User: What is the target, and where does the binder sit on it?

Reply: It is a Crp/Fnr family transcriptional regulator from Gammaproteobacteria, possibly just one domain. The site is mostly helical. An acidic stretch of aspartate and glutamate runs into a more neutral one, with a lysine and a glutamine alongside.

User: The binder is a nanobody, and both chains are numbered sequentially.

Target: MDAFDQLRKIFSALSGDDRNALLRYATFLHHDGDGVKSGEVVEAAAKENPQGLLRPKNERVVMAIRRLSETYPMLNHDKLLKQSADLMSAHLVSGREAAEVIDELEEIFQSHYQIYIDE

Starting nanobody: EVQLVESGGGLVQPGGSLRLSCTTSTSLIHILTIGWYRQAPGKQRELVASISSLGRTKYADSMKGRFTISRDNARNTVFLEMNNLTTEDTAVYYCNALRLQRSGDFKDYWGQGTQVTVSS

Modelled complex:
Amino acid sequence: MDAFDQLRKIFSALSGDDRNALLRYATFLHHDGDGVKSGEVVEAAAKENPQGLLRPKNERVVMAIRRLSETYPMLNHDKLLKQSADLMSAHLVSGREAAEVIDELEEIFQSHYQIYIDE
Amino acid sequence: EVQLVESGGGLVQPGGSLRLSCTTSTSLIHILTIGWYRQAPGKQRELVASISSLGRTKYADSMKGRFTISRDNARNTVFLEMNNLTTEDTAVYYCNALRLQRSGDFKDYWGQGTQVTVSS
Repeated sequence: MDAFDQLRKIFSALSGDDRNALLRYATFLHHDGDGVKSGEVVEAAAKENPQGLLRPKNERVVMAIRRLSETYPMLNHDKLLKQSADLMSAHLVSGREAAEVIDELEEIFQSHYQIYIDE
Repeated sequence: EVQLVESGGGLVQPGGSLRLSCTTSTSLIHILTIGWYRQAPGKQRELVASISSLGRTKYADSMKGRFTISRDNARNTVFLEMNNLTTEDTAVYYCNALRLQRSGDFKDYWGQGTQVTVSS
């Protein structure tokens, strides 16, 4: 079974909300190379701080990914998006609790931020 | 490459206490999760306790209330306080660190282990 056929099967089994989440993620991956708008050297620019967005009670995983992306707008999207999608899959497919998955998402985003700071 | 050095193991009587230390060769702020696993003879390695980069702790159910994990970022050291020890706690205790690599991939690191023996 080729990868496209497998993706089609998965998409057909998802709820409407989850289909929309998958489409937004796929769209974001498609524009990954287009997100680099400047080749100029940004010299002496201070490292960006995370935004001060608070974690809501009873947050859904999709909302947490959006909030964390907004909290850390400076972060590289390649590996972080894959890791976020893997955790969303663990929630949606394997039934892991949202709060636990969101805890792990926060830890992963912070770890990427630490790498950014050290650059 | 992260090196982990455990210490603090030894022989203790039932009801006694021990404090294990794990010192890392890198800053704890660069480690996603660090903690302790143990393996008794003939048993599978099991989680004892872990602490995340954000300070969130996790304990195996059997250690509830007896063990405490903590971290000292200034000394790059994680501690496991073990109280009310029983012979069932006899095992080799391993420090484990999960680190996010610059490539974006995760990698596990393990120490050599420290023996804890609870015996009369």

How do they meet?

Reply: All structures and outcomes here are computed predictions, not measurements. The nanobody's CDR1 loop lies against target Glu107, Gln114 and Asp118. CDR2 covers the acidic stretch from target Asp103 to Glu107, plus Gln110. CDR3 reaches target Lys79, Gln83, Ile108, Ser111, His112 and Ile115. Every mutation is in the nanobody, and each mutant is built on the running best and compared with it.

User: What happens with Leu54Tyr in CDR2 and Leu100Phe in CDR3?

Reply: The mutant ranks far lower, with no reliable placement on the target. Leu54 normally rests on target Glu106, Glu107 and Gln110, and Leu100 on target Ser111, His112 and Ile115. Aromatic rings may be too bulky, though either mutation could be responsible.

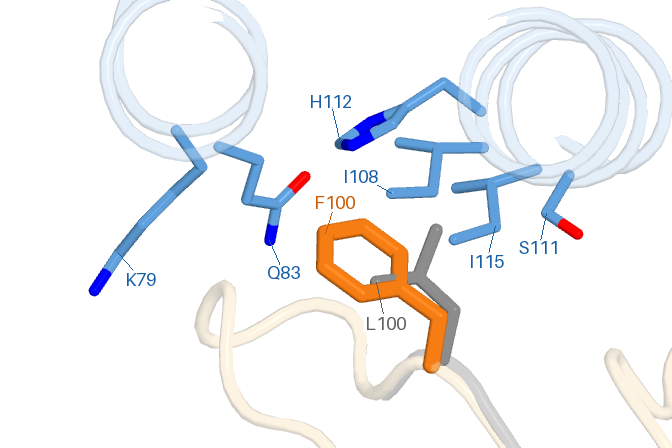
Leu100Phe, overlaid on the earlier pose near target Ser111, His112 and Ile115, with the old side chain gray, the new one orange and target residues blue. Each close-up shows one of several predicted models, with close polar atoms joined by dashes; the discussion ignores those that don't recur across predictions.

User: And Leu54Arg?

Reply: It is predicted to be harmless, but no improvement. Arginine still lies against target Glu106 and Glu107, adding a salt bridge to Glu106 and a hydrogen bond to Gln110. Nanobody His30, however, loses its hydrogen bond to target Asp118, so gains and losses may cancel. Leu54 stays.

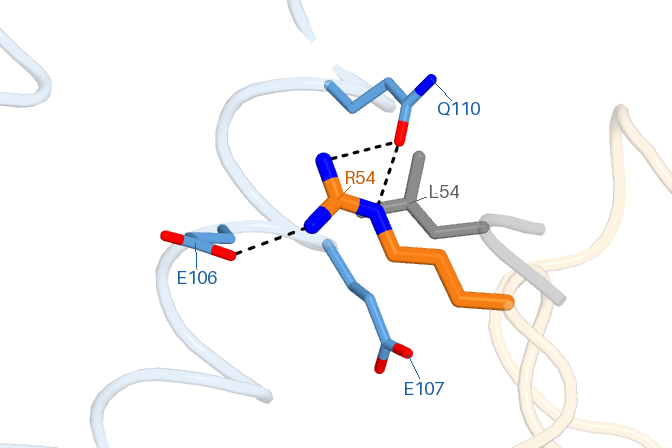
Leu54Arg with target Glu106, Glu107 and Gln110.

User: How about Ser52Ile in CDR2 with Ser103Phe in CDR3?

Reply: The modelled interaction gets much weaker, and the docking becomes uncertain. Ser52 donates a hydrogen bond to target Glu107, which isoleucine's side chain cannot do. Nanobody Ser103 only grazes target Lys79, so the lost hydroxyl at 52 is a plausible cause, though not an isolated one.

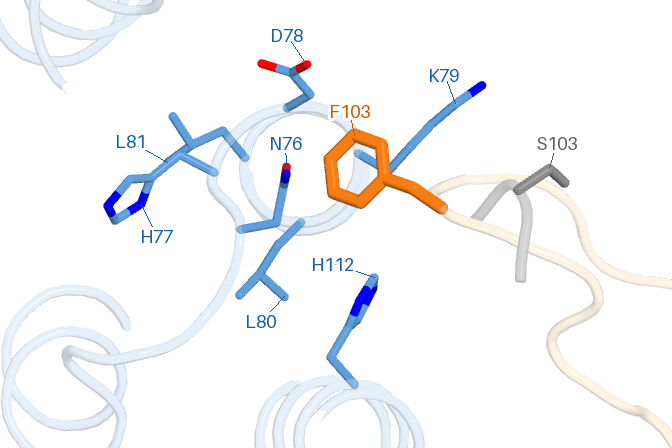
Ser103Phe, overlaid on the earlier pose near target His77, Lys79 and His112.

User: What do Leu54Met and Arg56Leu do in CDR2?

Reply: They come out far behind in the prediction, without a dependable pose. Arg56 forms salt bridges with target Asp103 and Glu107, and leucine has no charge to offer them. That may matter more than the conservative swap at 54.

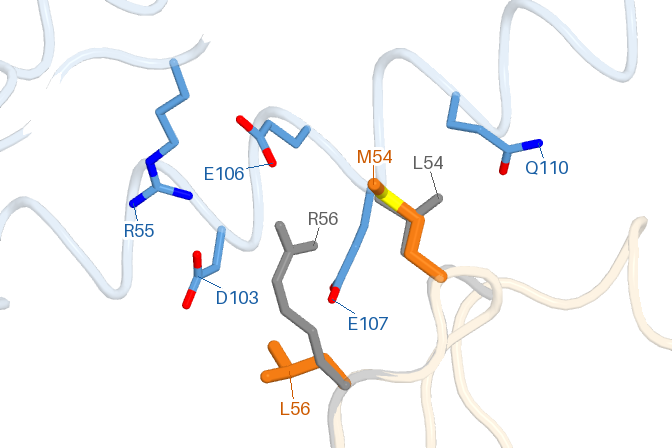
Leu54Met and Arg56Leu, overlaid on the earlier pose near target Asp103, Glu106, Glu107 and Gln110.

User: What about Ser53Asp, also in CDR2?

Reply: This mutation is predicted to be very harmful, leaving no trustworthy complex. Ser53 hydrogen-bonds to target Gln110, close to Glu107. Aspartate would put a negative charge beside that glutamate, so repulsion is a likely explanation.

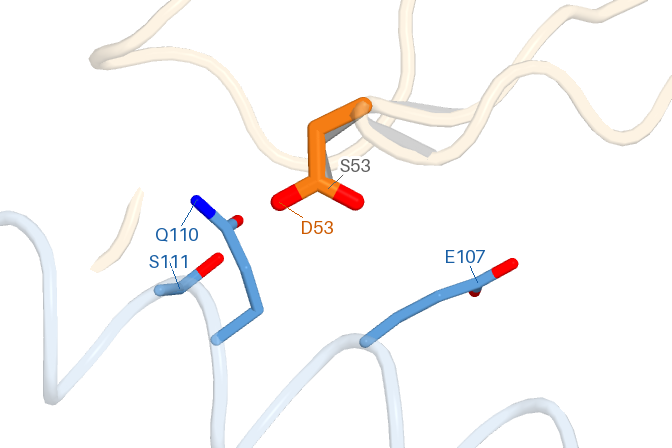
Ser53Asp, overlaid on the earlier pose near target Glu107, Gln110 and Ser111.

User: How does Arg56Asn with Ser103Glu fare?

Reply: It ranks much lower, and the nanobody finds no convincing position. Asparagine is shorter than arginine and neutral, so it cannot keep the salt bridges to target Asp103 and Glu107. The new glutamate's share of the loss is unknown.

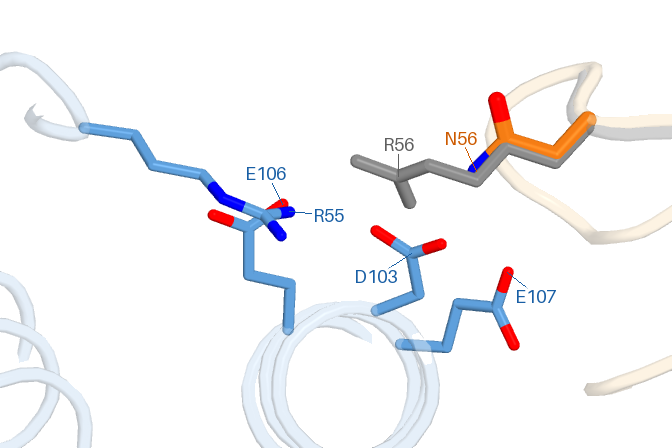
Arg56Asn, overlaid on the earlier pose near target Arg55, Asp103, Glu106 and Glu107.

User: And Ser53Val?

Reply: The modelled interaction gets stronger, and this mutant becomes the running best. Valine gives up the hydrogen bond to target Gln110 and instead nestles against Glu107 and Gln110, while nanobody Leu32 gains contact with target Ile108. Glutamate and glutamine have nonpolar stems beneath their polar tips, which a compact hydrophobic side chain probably covers well.

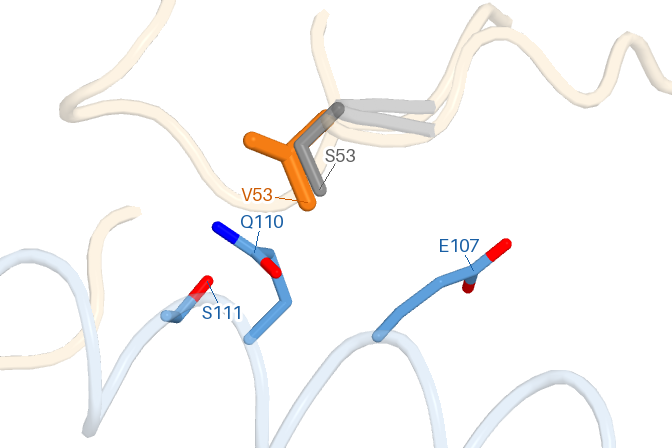
Ser53Val with target Glu107, Gln110 and Ser111.

User: What comes of Val53Ser with Gln101Glu in CDR3?

Reply: The pair comes out behind in the prediction. The restored serine makes no lasting contact where valine met target Glu107 and Gln110. Nanobody residue 101 only brushes target Ile115 in either form, and a new backbone hydrogen bond from nanobody Ser103 to target Lys79 does not make up the difference. Losing valine's packing is the likelier cause, so Val53 stays.

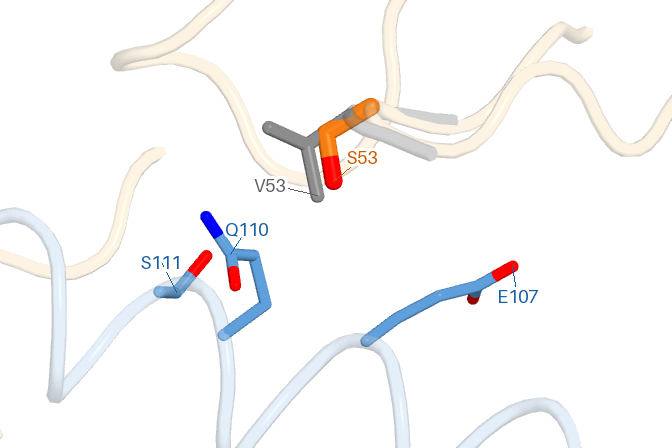
Val53Ser with target Glu107, Gln110 and Ser111.

User: What about Ser52Asn together with Gly104Pro in CDR3?

Reply: They are predicted to be very harmful, and no clear binding mode emerges. Ser52 hydrogen-bonds to target Glu107, and the backbone of Gly104 to target Gln83. Asparagine may not fit serine's space, while proline restricts the backbone and removes its amide hydrogen. Either could unseat the nanobody.

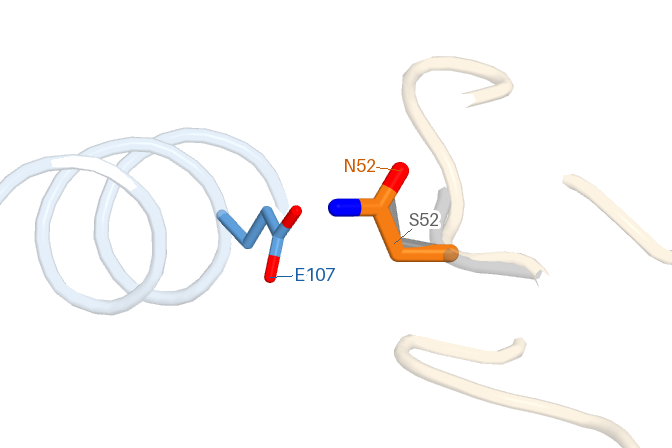
Ser52Asn, overlaid on the earlier pose near target Glu107.

User: And Leu32His in CDR1 with Ser103Asp?

Reply: This mutant ranks far higher, and both mutations join the running best. His32 keeps leucine's packing against target Glu107 and Ile108 and adds a hydrogen bond to Ser111. Nanobody Asp103 makes a backbone hydrogen bond to target Lys79, which serine merely skimmed.

Meanwhile, nanobody Arg56 loses salt bridges to target Asp103 and Glu106 but escapes the like charge of target Arg55. Histidine's ability both to pack and to hydrogen-bond seems well suited here, although the credit cannot be divided between the mutations.

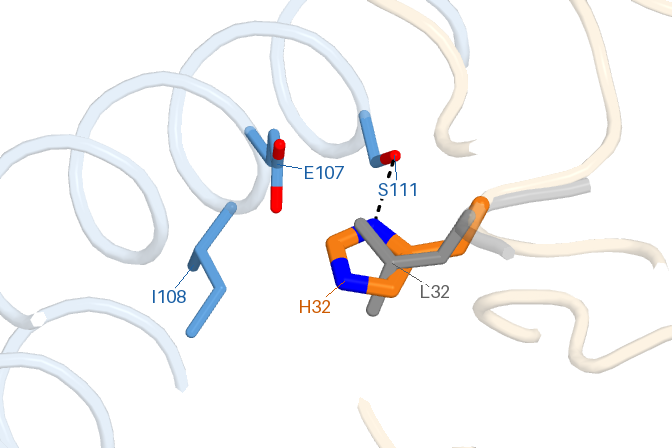
Leu32His with target Glu107, Ile108 and Ser111.

User: What is the effect of Leu100Arg and Asp105Ser, both in CDR3?

Reply: The modelled interaction gets far weaker, with no credible pose. Arginine would bring a charge to the patch that Leu100 covers, around target His112 and Ile115. Serine cannot keep Asp105's salt bridge to target Lys79. Both changes could plausibly contribute.

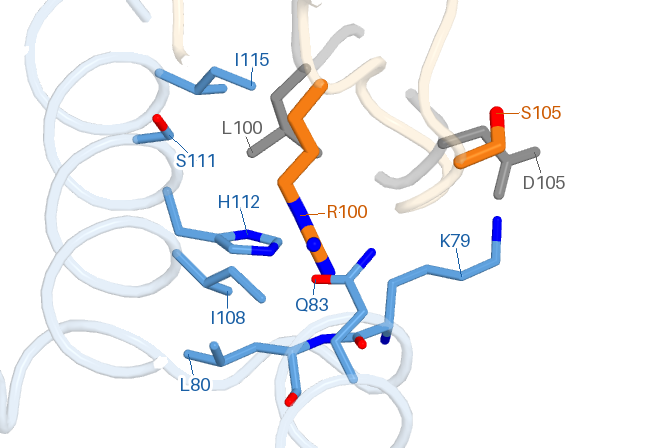
Leu100Arg and Asp105Ser, overlaid on the earlier pose near target Lys79, Ser111, His112 and Ile115.

User: How about His32Tyr with Gln101Arg?

Reply: The mutant comes out far behind in the prediction and cannot be placed reliably. Tyrosine may be too long for histidine's spot among target Glu107, Ile108 and Ser111. Nanobody Gln101 hardly contacts the target, but an effect of arginine there cannot be excluded.

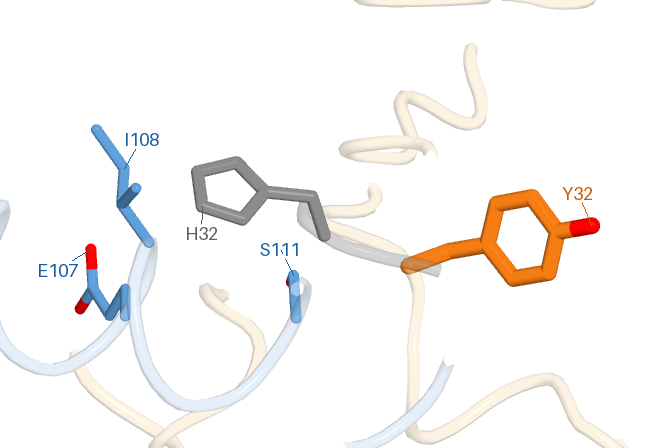
His32Tyr, overlaid on the earlier pose near target Glu107, Ile108 and Ser111.

User: What do Ile29Lys in CDR1 and Leu98Asn in CDR3 do?

Reply: Together they are predicted to be helpful, and both are carried forward. Lys29 leans on target Gln114 just as isoleucine does, and nanobody residue 98 has no persistent target contact before or after. The contacts do not explain this gain.

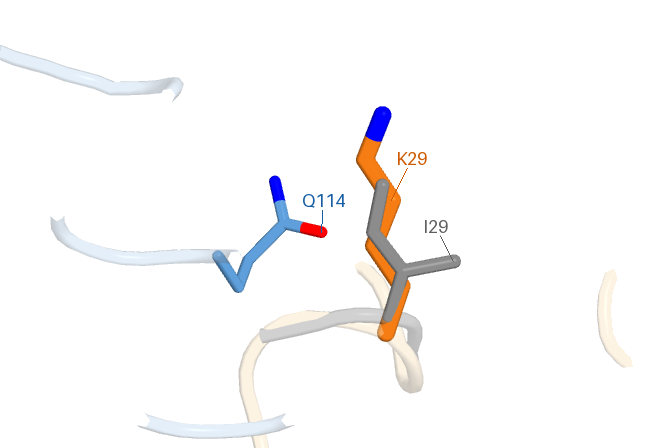
Ile29Lys with target Gln114.

User: And Leu100Ser?

Reply: It ranks far lower. Serine still touches target Ser111 and His112, and hydrogen-bonds to Ser111, but no longer reaches Ile115. Nanobody His32 loses its own hydrogen bond to target Ser111, and nanobody Asp103 trades its backbone bond to target Lys79 for a salt bridge. The new polar contacts apparently cannot replace leucine's hydrophobic cover, so Leu100 stays.

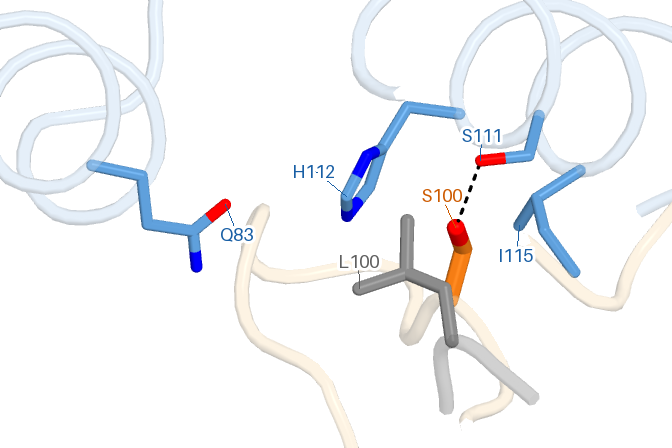
Leu100Ser with target Ser111, His112 and Ile115.

User: What happens with Arg56Ala?

Reply: The modelled interaction gets weaker. Arginine lies against target Asp103 and pairs with Glu107, whereas alanine scarcely reaches Glu107. This single mutation isolates the position and suggests that a long, positive side chain suits the acidic stretch. Arg56 is kept.

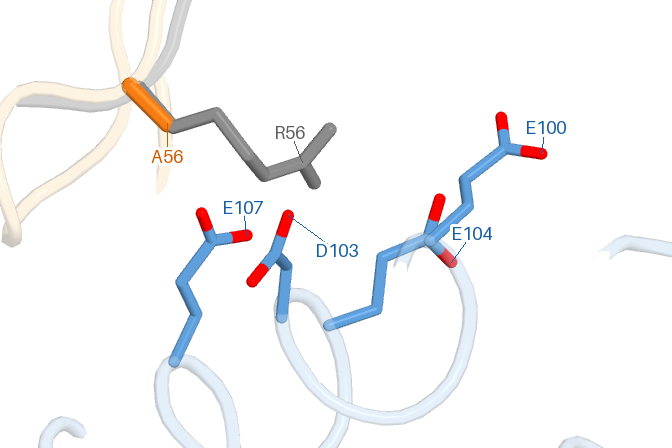
Arg56Ala with target Glu100, Asp103, Glu104 and Glu107.

User: How does His32Phe with Gln101Glu compare?

Reply: It comes out behind in the prediction. Phenylalanine keeps the packing against target Glu107 and Ile108 but cannot hydrogen-bond to Ser111, and nanobody Val53 loses contact with target Gln110. Nanobody Glu101 stays at the fringe of target Ile115. This fits a need for histidine's polar ring, although the glutamate may also contribute.

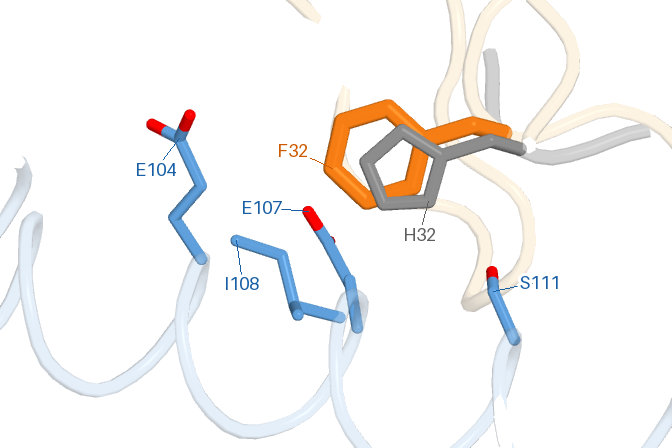
His32Phe with target Glu107, Ile108 and Ser111.

User: What about Lys29Ile?

Reply: The mutant ranks about level, so the running best keeps Lys29. Both side chains rest on target Gln114. Since this reversal costs little or nothing, the earlier gain probably owes more to Leu98Asn, perhaps through an effect on the shape of CDR3.

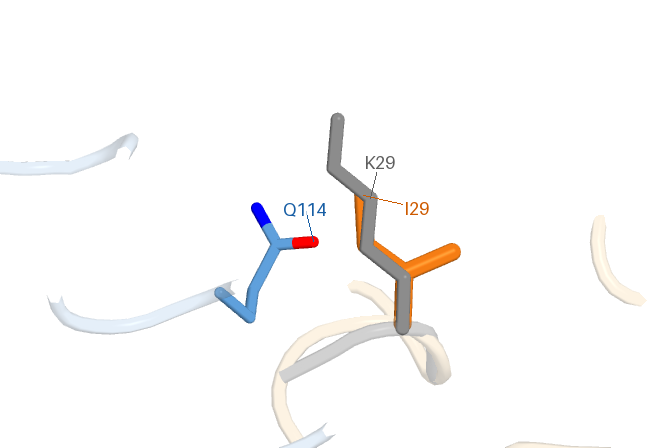
Lys29Ile with target Gln114.

User: And Lys29Thr with Val53Ile?

Reply: The modelled interaction stays much the same, and neither mutation is adopted. Threonine makes only glancing contact with target Gln114, while isoleucine covers target Glu107 and Gln110 as valine does. Position 29 appears tolerant, and position 53 seems to accept either branched hydrophobic residue.

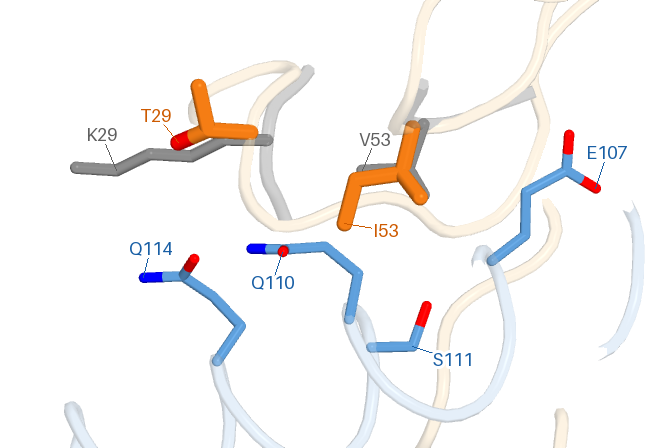
Val53Ile and Lys29Thr with target Glu107, Gln110 and Gln114.

User: What about Asp105Glu and Phe106Ser in CDR3?

Reply: They are predicted to be very harmful. Glutamate keeps aspartate's charge but not its salt bridge to target Lys79, and serine loses phenylalanine's packing against target Gln83. Nanobody Leu100 also comes away from target His112 and Ile115, and nanobody Asp103 loses its backbone bond to target Lys79. Much of the loop seems to loosen, though neither mutation can be singled out.

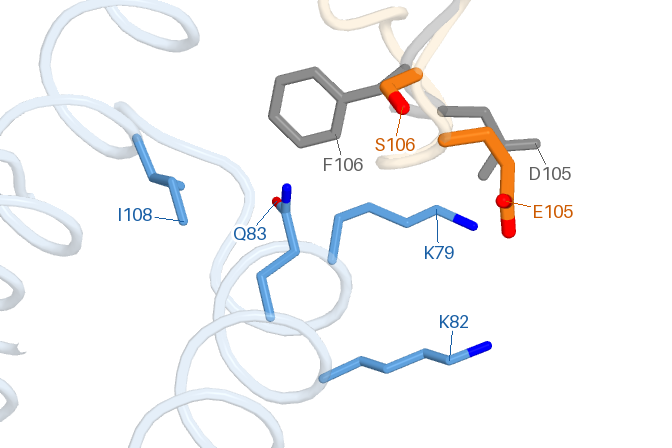
Phe106Ser and Asp105Glu with target Lys79, Gln83 and Ile108.

User: Which design is best overall?

Reply: The one carrying Ile29Lys, Leu32His, Ser53Val, Leu98Asn and Ser103Asp. It ranks far higher than the starting nanobody, and its predicted interface is confident.

Final nanobody: EVQLVESGGGLVQPGGSLRLSCTTSTSLKHIHTIGWYRQAPGKQRELVASISVLGRTKYADSMKGRFTISRDNARNTVFLEMNNLTTEDTAVYYCNANRLQRDGDFKDYWGQGTQVTVSS

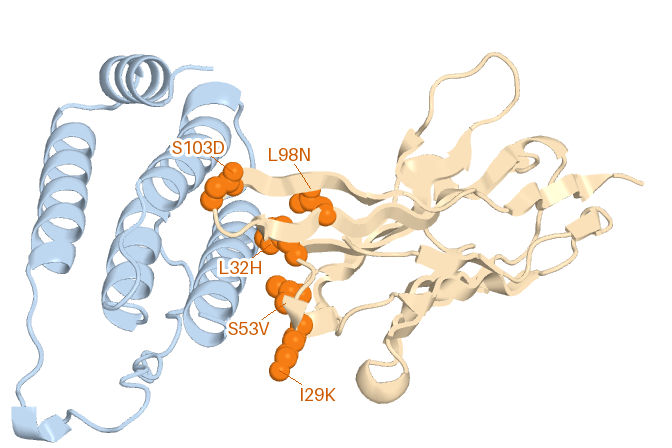
The whole final complex, with the target pale blue, the nanobody pale orange and the side chains that differ from the start as orange spheres.

User: So what does this target want from a binder?

Reply: Along the acidic stretch, the predictions favor positive charge and hydrogen-bond donors. Nanobody Arg56 pairs with target Glu107 and Ser52 hydrogen-bonds to it, while nanobody Lys58 pairs with target Glu104. Beside them, valine or isoleucine at nanobody position 53 covers target Glu107 and Gln110, and position 54 takes leucine or arginine.

Further along, they favor histidine at nanobody position 32, packing against target Ile108 and bonding to Ser111, and leucine at 100, covering target His112 and Ile115. Nanobody His30 adds a hydrogen bond to target Asp118.

At target Lys79 and Gln83, the favored CDR3 has Asp105 for a salt bridge, Phe106 for packing, and Asp103 and Gly104 for backbone hydrogen bonds. Asn98 is favored too, for reasons the contacts leave open, and nanobody position 29 is flexible.

The clearest things to avoid in the nanobody are a negative charge at 53, a small polar residue at 100 and the loss of arginine at 56. Larger rings at 32, 54 or 100, and replacements at 52, 104, 105 or 106, also fare poorly in the predictions, but only in double mutants, so those warnings are less certain.